User: The target is a STAS/SEC14 domain-containing protein from Planococcaceae, possibly one domain of it: MLSIVPSKDVETIAIEFEGAVTHEDAMKVDKIIQDKYVDKGQFNIYAIISEEKGASFEGLEESMRMHTEAWDHFHKFAVISSNHGEEQLVEMKRLLPNIEVKYFTLDEMNDAWEWIQE

The starting design is an antibody Fv with heavy (HC) and light (LC) variable domains: VH: EVQLVQSGAEVKKPGESLKISCKGSGYDFTSEVIGWVRQMPGKGLEWMGDILLSESSPTYSEKFKVQVTISADKSISTAYLQWSSLKASDTAMYYCARIYVGLDSPGYVLIQYWGQGTLVTVSS VL: DIVMTQTPLSLSVTPGQPASISCRSSQSIVNQNGAKQFHWYLQKPGQSPQLLIYKLSNRFSGVPDRFSGSGSGTDFTLKISRVEAEDVGVYYCSQIYWSGTTFGQGTKVEIK

In silico complex, binder last:
């Protein structure tokens, strides 16, 4: 289940989710992109994984393939997670080769905002 | 030295199944990604898909996603390409390749090393 | 899907003369990472393809300095300053995007 949460940056969509991002979940994000970021240059996503068991971005990746024009401006993806390593980073960069992806721990949430705003 | 060794040439009939293999060697493969590329006779290169061996997580080009199955056995550093029912139009050279995923910021993806190829001939 | 279009499709070159191969993508790169997803491969006669140039302009290990890559936006070029007999083969450009790696149709380079 995915929720839109307050963002520190008008160019960044902030989300929190647990489990797999479904197609319906990804459509919430897709609508924001269509409404606010079409023709506005780059946008970012700041994502907090609240439950890591079964967490995945497959619905988001599927939405990117279906709506490539809207997602072409996706620049930075900050992922806040307590469980991340080289394998997760390799998979993420393999699936999302055209964006900058970085993992942060829960105590690095401000560092994630600083990185996004660079 | 990194090497990718593919299974030998195959001669098959339409409707038969086939599974070809690609074994990597020459370094520690903690984050090994193996891709498959088709080259039809006299034609160019077509990317088919790849797999991260550690998670058995395949990706497919849209053209091939219902035509083949990509799988792996990470315990022997081997990736597989499989057809359930071959067609004459599957006659081609099939290359496996080691996909390098750069972890720099920003990252990058490239085909770094190629196997010797497996010729598959499908004819009656 | 991104289409990569190479020109020319065939090129006959006198030994020692320069050669230039163009590759054009059907859409622009979304961000600055896209140029880093652009690569050149060479398939010599009877051989597997081999990596030639990666990340637009970087020569892979063992590639002579007579090979150079450049480009921006949708327009990319491979140059060979002086073609040698060992340079014969088919040159492929490639780019990766959401749908995976896409290759150009290839440019066959022959010695005249």
């Amino acid at each position: 289940m995915l929720s839109i949460v307050p963002s520190k940056d008008v160019e960044t969509i902030a989300i929190e989710f647990e489990g797999a991002v479904t197609h319906e979940d990804a459509m919430k994000v897709d609508k924001i992109i269509q409404d606010k970021y079409v023709d506005k240059g780059q946008f970012n996503i700041y994502a907090i994984i609240s439950e890591e068991k079964g967490a995945s971005f497959e619905g988001l990746e599927e939405s990117m393939r279906m709506h490539t024009e809207a997602w072409d401006h996706f620049h930075k993806f900050a992922v806040i997670s307590s469980n991340h390593g080289e394998e997760q980073l390799v998979e993420m960069k393999r699936l999302l080769p055209n964006i900058e992806v970085k993992y942060f721990t829960l105590d690095e949430m401000n560092d994630a905002w600083e990185w996004i705003q660079e | 030295e990194v090497q990718l060794v593919q299974s030998g040439a195959e001669v098959k009939k339409p409707g038969e199944s086939l599974k070809i293999s690609c074994k990597g060697s020459g370094y520690d493969f903690t984050s090994e990604v193996i891709g498959w590329v088709r080259q039809m006779p006299g034609k160019g290169l077509e990317w088919m898909g790849d797999i991260l061996l550690s998670e058995s997580s395949p990706t497919y080009s849209e053209k091939f996603k219902v035509q083949v199955t990509i799988s792996a056995d990470k315990s022997i550093s081997t990736a597989y390409l499989q057809w359930s029912s071959l067609k004459a139009s599957d006659t081609a050279m099939y290359y496996c390749a080691r996909i390098y995923v750069g972890l720099d910021s920003p990252g990058y993806v490239l085909i770094q090393y190629w196997g010797q190829g497996t010729l598959v001939t499908v004819s009656s | 899907d991104i289409v990569m279009t190479q020109t020319p499709l065939s090129l006959s070159v006198t030994p020692g003369q320069p050669a230039s191969i163009s590759c054009r993508s059907s859409q622009s790169i979304v961000n600055q990472n896209g140029a880093k997803q652009f690569h050149w491969y060479l398939q010599k006669p009877g051989q597997s393809p081999q990596l030639l140039i990666y990340k637009l302009s970087n020569r892979f290990s063992g590639v002579p300095d007579r090979f150079s890559g450049s480009g921006s936006g949708t327009d990319f070029t491979l140059k060979i300053s002086r073609v040698e007999a060992e340079d014969v083969g088919v040159y492929y450009c490639s780019q990766i995007y959401w749908s995976g790696t896409t290759f150009g149709q290839g440019t066959k380079v022959e010695i005249k």

Where do they meet?

Model: The HC faces the target helix carrying Glu87, Val90, Lys93 and Arg94, and reaches Glu100 on a strand. The LC covers the target's loop at Pro97 and Asn98, plus helical Met64, Thr68 and Asp72. Numbering is sequential along each chain. Every structure and binding outcome here is a computational prediction, not a measurement.

User: What do HC S54Y and T59W do together?

Model: The design ranks about level with the start, so neither substitution is kept. HC Ser54 hydrogen-bonds to target Glu87, whereas tyrosine only rests against it. HC Thr59 grazes target Arg94 and Leu95, while tryptophan lies against both and Arg65. Contact with target Asn98 also shifts from LC Tyr97 toward LC Asn31. The gains and losses may cancel.

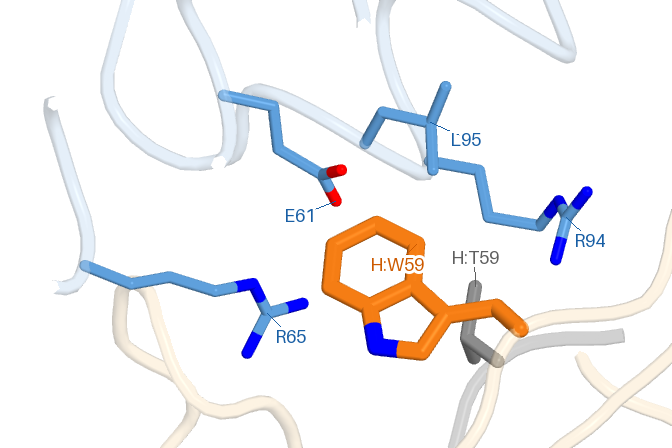
HC T59W near target Glu61, Arg65, Arg94 and Leu95, with the old side chain gray, the new one orange and the target's residues blue. These views use one predicted model apiece and draw its polar contacts as dashes; the discussion ignores those that don't recur across predictions.

User: And HC I51R?

Model: It is a better predicted binder and becomes the best design so far. Both side chains only skim target Arg94, so the effect is probably indirect. HC Asp50 adds a backbone hydrogen bond to Arg94, and HC framework Lys74 forms a salt bridge with target Glu87, which no longer sits near the like charge of HC Glu55. Better charge pairing may outweigh the contacts lost between HC Leu52 and target Glu91, and between HC Ser105 and target Glu100.

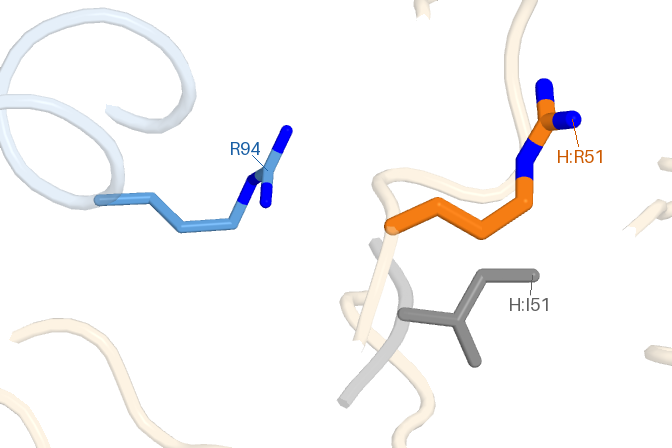
HC I51R beside target Arg94.

User: With HC Arg51 in place, what about HC V101D?

Model: That design ranks far lower and is dropped. HC Val101 nestles against target Val90, Lys93 and Arg94, but with aspartate the model cannot place the antibody reliably. Valine probably suits the nonpolar surface of Val90 and the long side-chain stems, where a carboxylate would be costly to bury.

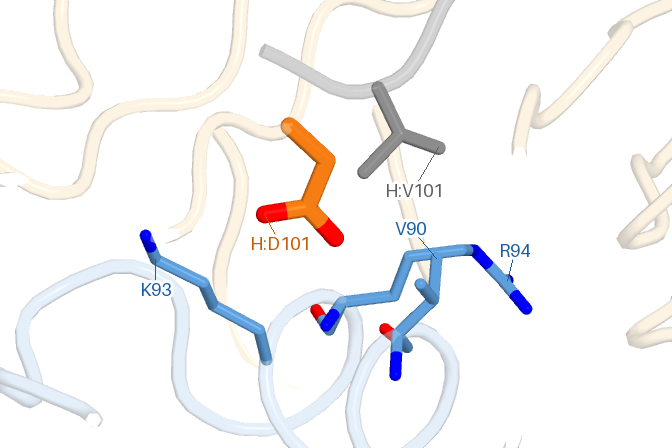
HC V101D with target Val90, Lys93 and Arg94.

User: How does HC D50L fare?

Model: It is strongly disfavored by the calculation, so aspartate stays. HC Asp50 holds target Arg94 through a salt bridge and a backbone hydrogen bond, and the leucine design yields no dependable complex. Leucine is similar in size but uncharged, which points to the salt bridge as the likely loss.

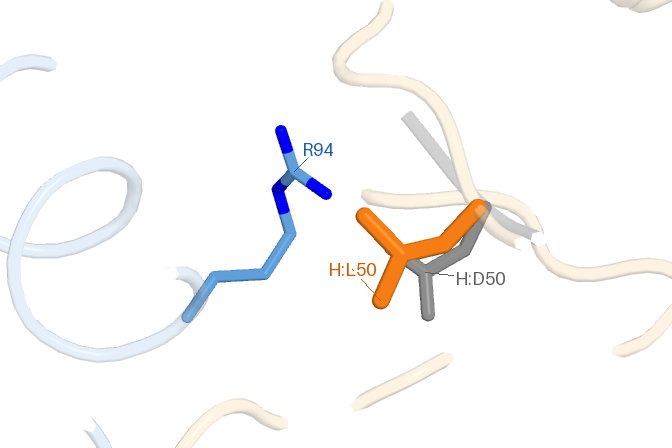
HC D50L, overlaid on the earlier design's pose, with target Arg94.

User: What about pairing HC S54R with HC P106H?

Model: The pair ranks worse than the best design so far and is set aside. HC Arg54 replaces serine's hydrogen bond to target Glu87 with a salt bridge, HC His106 leans on target Glu100 as proline does, and LC Gln32 gains contact with target His75. These contacts don't explain the decline, and neither substitution can be blamed alone.

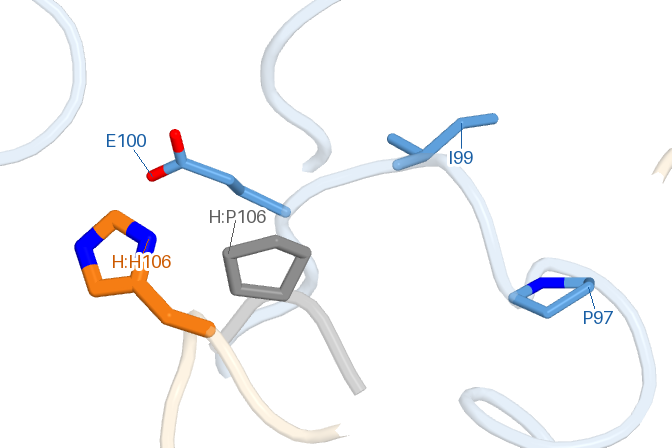
HC P106H near target Pro97, Ile99 and Glu100.

User: What happens with HC R51W?

Model: By the model, it is far less likely to bind, so arginine remains. HC Arg51 has only a glancing contact with target Arg94, yet tryptophan leaves the whole complex uncertain. Perhaps the surrounding antibody structure accommodates isoleucine or flexible arginine, but not a broad, rigid ring.

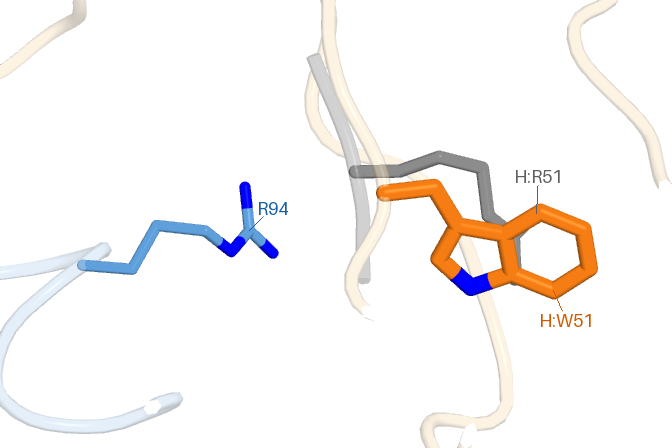
HC R51W with target Arg94.

User: And next door, HC L52K?

Model: This is a much poorer predicted binder and is not kept. HC Leu52 lightly brushes target Glu87, Val90, Glu91 and Arg94, while lysine gives no trustworthy arrangement to inspect. Despite the nearby glutamates, its charge may end up partly buried or too near Arg94.

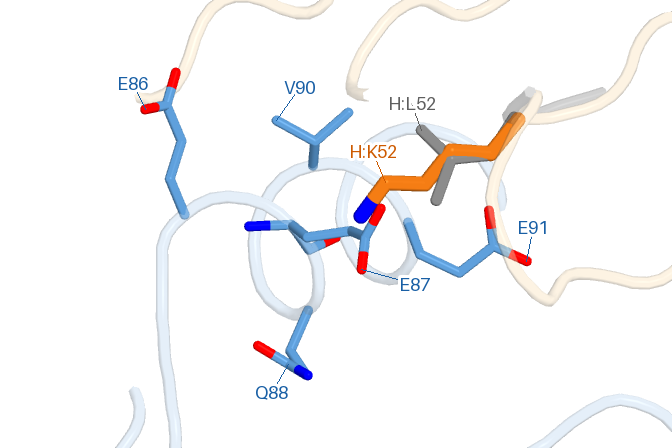
HC L52K, superposed on the earlier design's pose, with target Glu86, Glu87, Gln88, Val90 and Glu91.

User: On the other chain, what does LC Y97H do?

Model: It ranks higher and joins HC I51R in the best design so far. Histidine keeps tyrosine's hydrogen bond to target Asp72 and also settles against target Asn98, so the smaller polar ring may fit more comfortably. HC Ser105 regains its hydrogen bond to target Glu100, HC Val109 meets target Pro97, and LC Gln32 meets target His75. LC Trp98, however, gives up a hydrogen bond to target Asp72 and contact with Ile99.

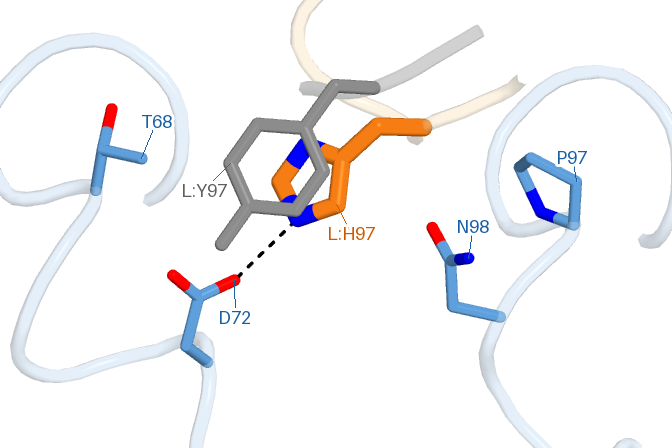
LC Y97H among target Thr68, Asp72, Pro97 and Asn98.

User: What does HC T30R do to that design?

Model: The ranking is essentially unchanged, and threonine stays. Either side chain makes only marginal contact with target Glu87, and the added positive charge forms no salt bridge.

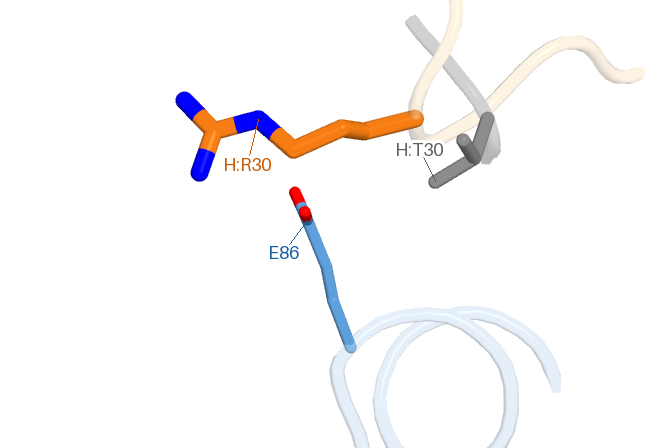
HC T30R with target Glu86.

User: How about LC N33Q together with LC S99G?

Model: The calculation disfavors this design, so both are dropped. LC Asn33 hydrogen-bonds to the backbone of target Asn98, whereas the longer glutamine merely touches that residue. LC Ser99 has no steady target contact, and glycine just grazes target Glu61. LC Val30 gains contact with target Asp72 and LC Trp98 recovers its earlier contacts, but packing against target Pro97 and His75 is reduced. The lost hydrogen bond or a more flexible loop could be responsible, though the substitutions cannot be separated.

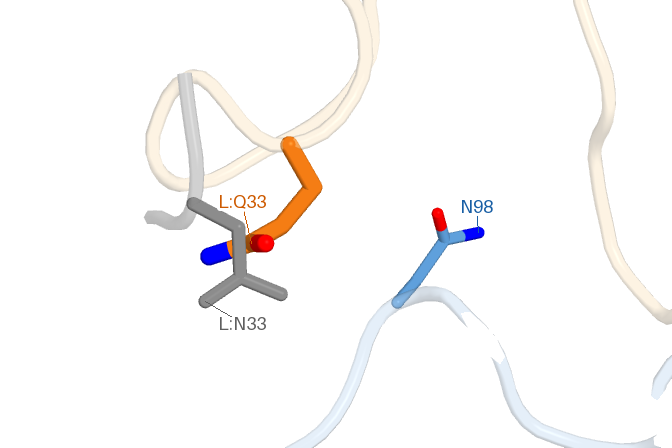
LC N33Q beside target Asn98, with the old binder overlaid on the new pose.

User: And LC W98N?

Model: It ranks lower, so tryptophan is retained. LC Trp98 spans target Met64, Thr68, Trp71, Leu96 and Asn98, with a backbone hydrogen bond to the last. Asparagine reaches only Met64 and is probably too small and polar for this largely hydrophobic patch. New links from HC Ser57 to target Glu58 and HC Lys65 to target Glu62 apparently don't compensate.

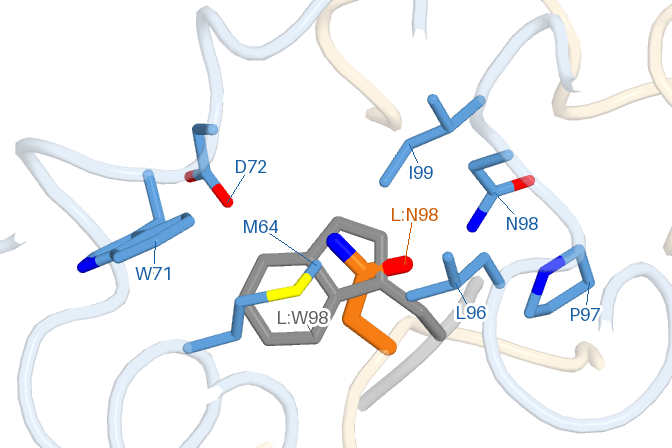
LC W98N with target Met64, Trp71, Asp72 and Leu96 through Ile99.

User: What about HC S57K with HC G102S?

Model: This design is more likely to bind, by the model, and both substitutions enter the best design so far. HC Lys57 keeps serine's backbone hydrogen bond to target Arg94 and adds a salt bridge to target Glu58. At HC position 102, glycine and serine alike scarcely reach target Lys93. LC Gln32 also gains a hydrogen bond to target Gln42. The salt bridge is a plausible contributor, but no design isolates either substitution.

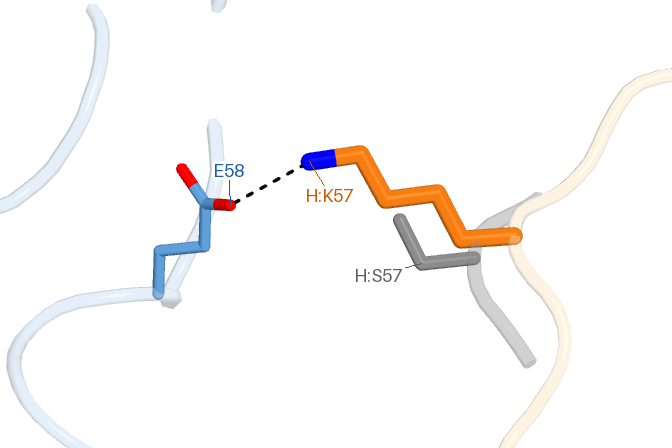
HC S57K with target Glu58.

User: How does HC S105E compare?

Model: It ranks about the same, so serine stays. HC Ser105 hydrogen-bonds to target Glu100. Glutamate instead forms a salt bridge with target Lys93 but brings its negative charge close to Glu100, and LC Gln32 loses its contacts with target Gln42 and His75. The attraction may be offset by these costs.

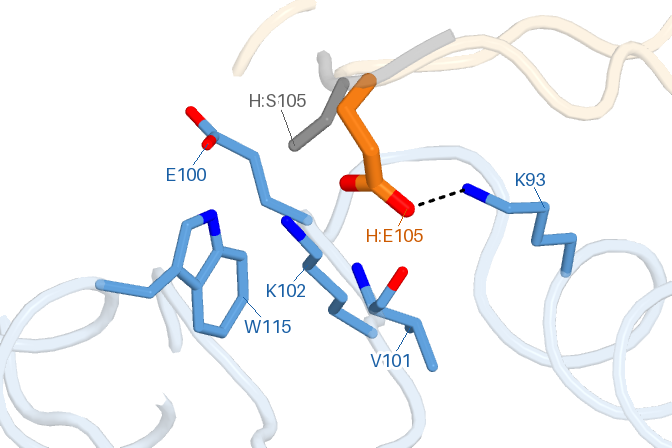
HC S105E near target Lys93, Glu100, Val101, Lys102 and Trp115.

User: And HC D50K?

Model: It ranks far worse and is discarded. Where aspartate makes a salt bridge and a backbone hydrogen bond with target Arg94, lysine leaves the model without a credible placement. It would presumably set one positive charge against another. Together with the leucine result, this suggests the position needs its negative charge.

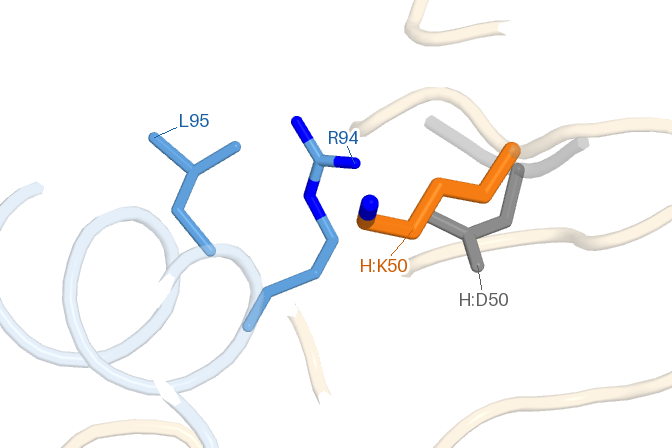
HC D50K, laid over the earlier design's pose, with target Arg94 and Leu95.

User: Which design is best overall?

Model: The one carrying HC I51R, S57K and G102S with LC Y97H, a far better predicted binder than the start, with a confidently modelled interface: VH: EVQLVQSGAEVKKPGESLKISCKGSGYDFTSEVIGWVRQMPGKGLEWMGDRLLSESKPTYSEKFKVQVTISADKSISTAYLQWSSLKASDTAMYYCARIYVSLDSPGYVLIQYWGQGTLVTVSS VL: DIVMTQTPLSLSVTPGQPASISCRSSQSIVNQNGAKQFHWYLQKPGQSPQLLIYKLSNRFSGVPDRFSGSGSGTDFTLKISRVEAEDVGVYYCSQIHWSGTTFGQGTKVEIK

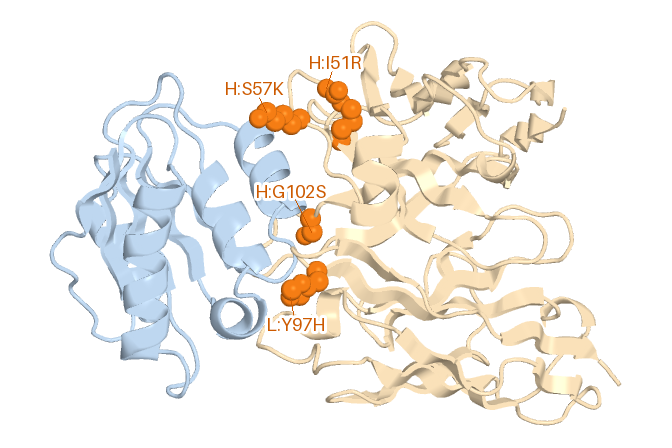
The whole final complex, with the target pale blue, the binder pale orange and side chains that differ from the start as orange spheres.

User: So what does this target want from a binder?

Model: The predictions favor an acidic partner for target Arg94, here HC Asp50, with nonpolar HC Leu52, Val101 and Leu103 along the same helix. They favor a large aromatic, LC Trp98, on the target's Met64, Trp71 and Leu96 patch, and a compact polar ring, LC His97, between target Asp72 and Asn98. Arginine is preferred at HC position 51, probably for indirect reasons. The top design also pairs target Glu58 with HC Lys57, and target Glu87 with HC Lys74 and Ser54, although the evidence for Lys57 is shared with HC Ser102.

The predictions weigh most heavily against removing or reversing the charge of HC Asp50, putting lysine at HC position 52 or aspartate at 101, and placing tryptophan at HC position 51. They also disfavor shrinking LC Trp98 to asparagine. An added charge is not favored simply because an opposite one is nearby: it seems to need room to pair, away from like charges and nonpolar packing.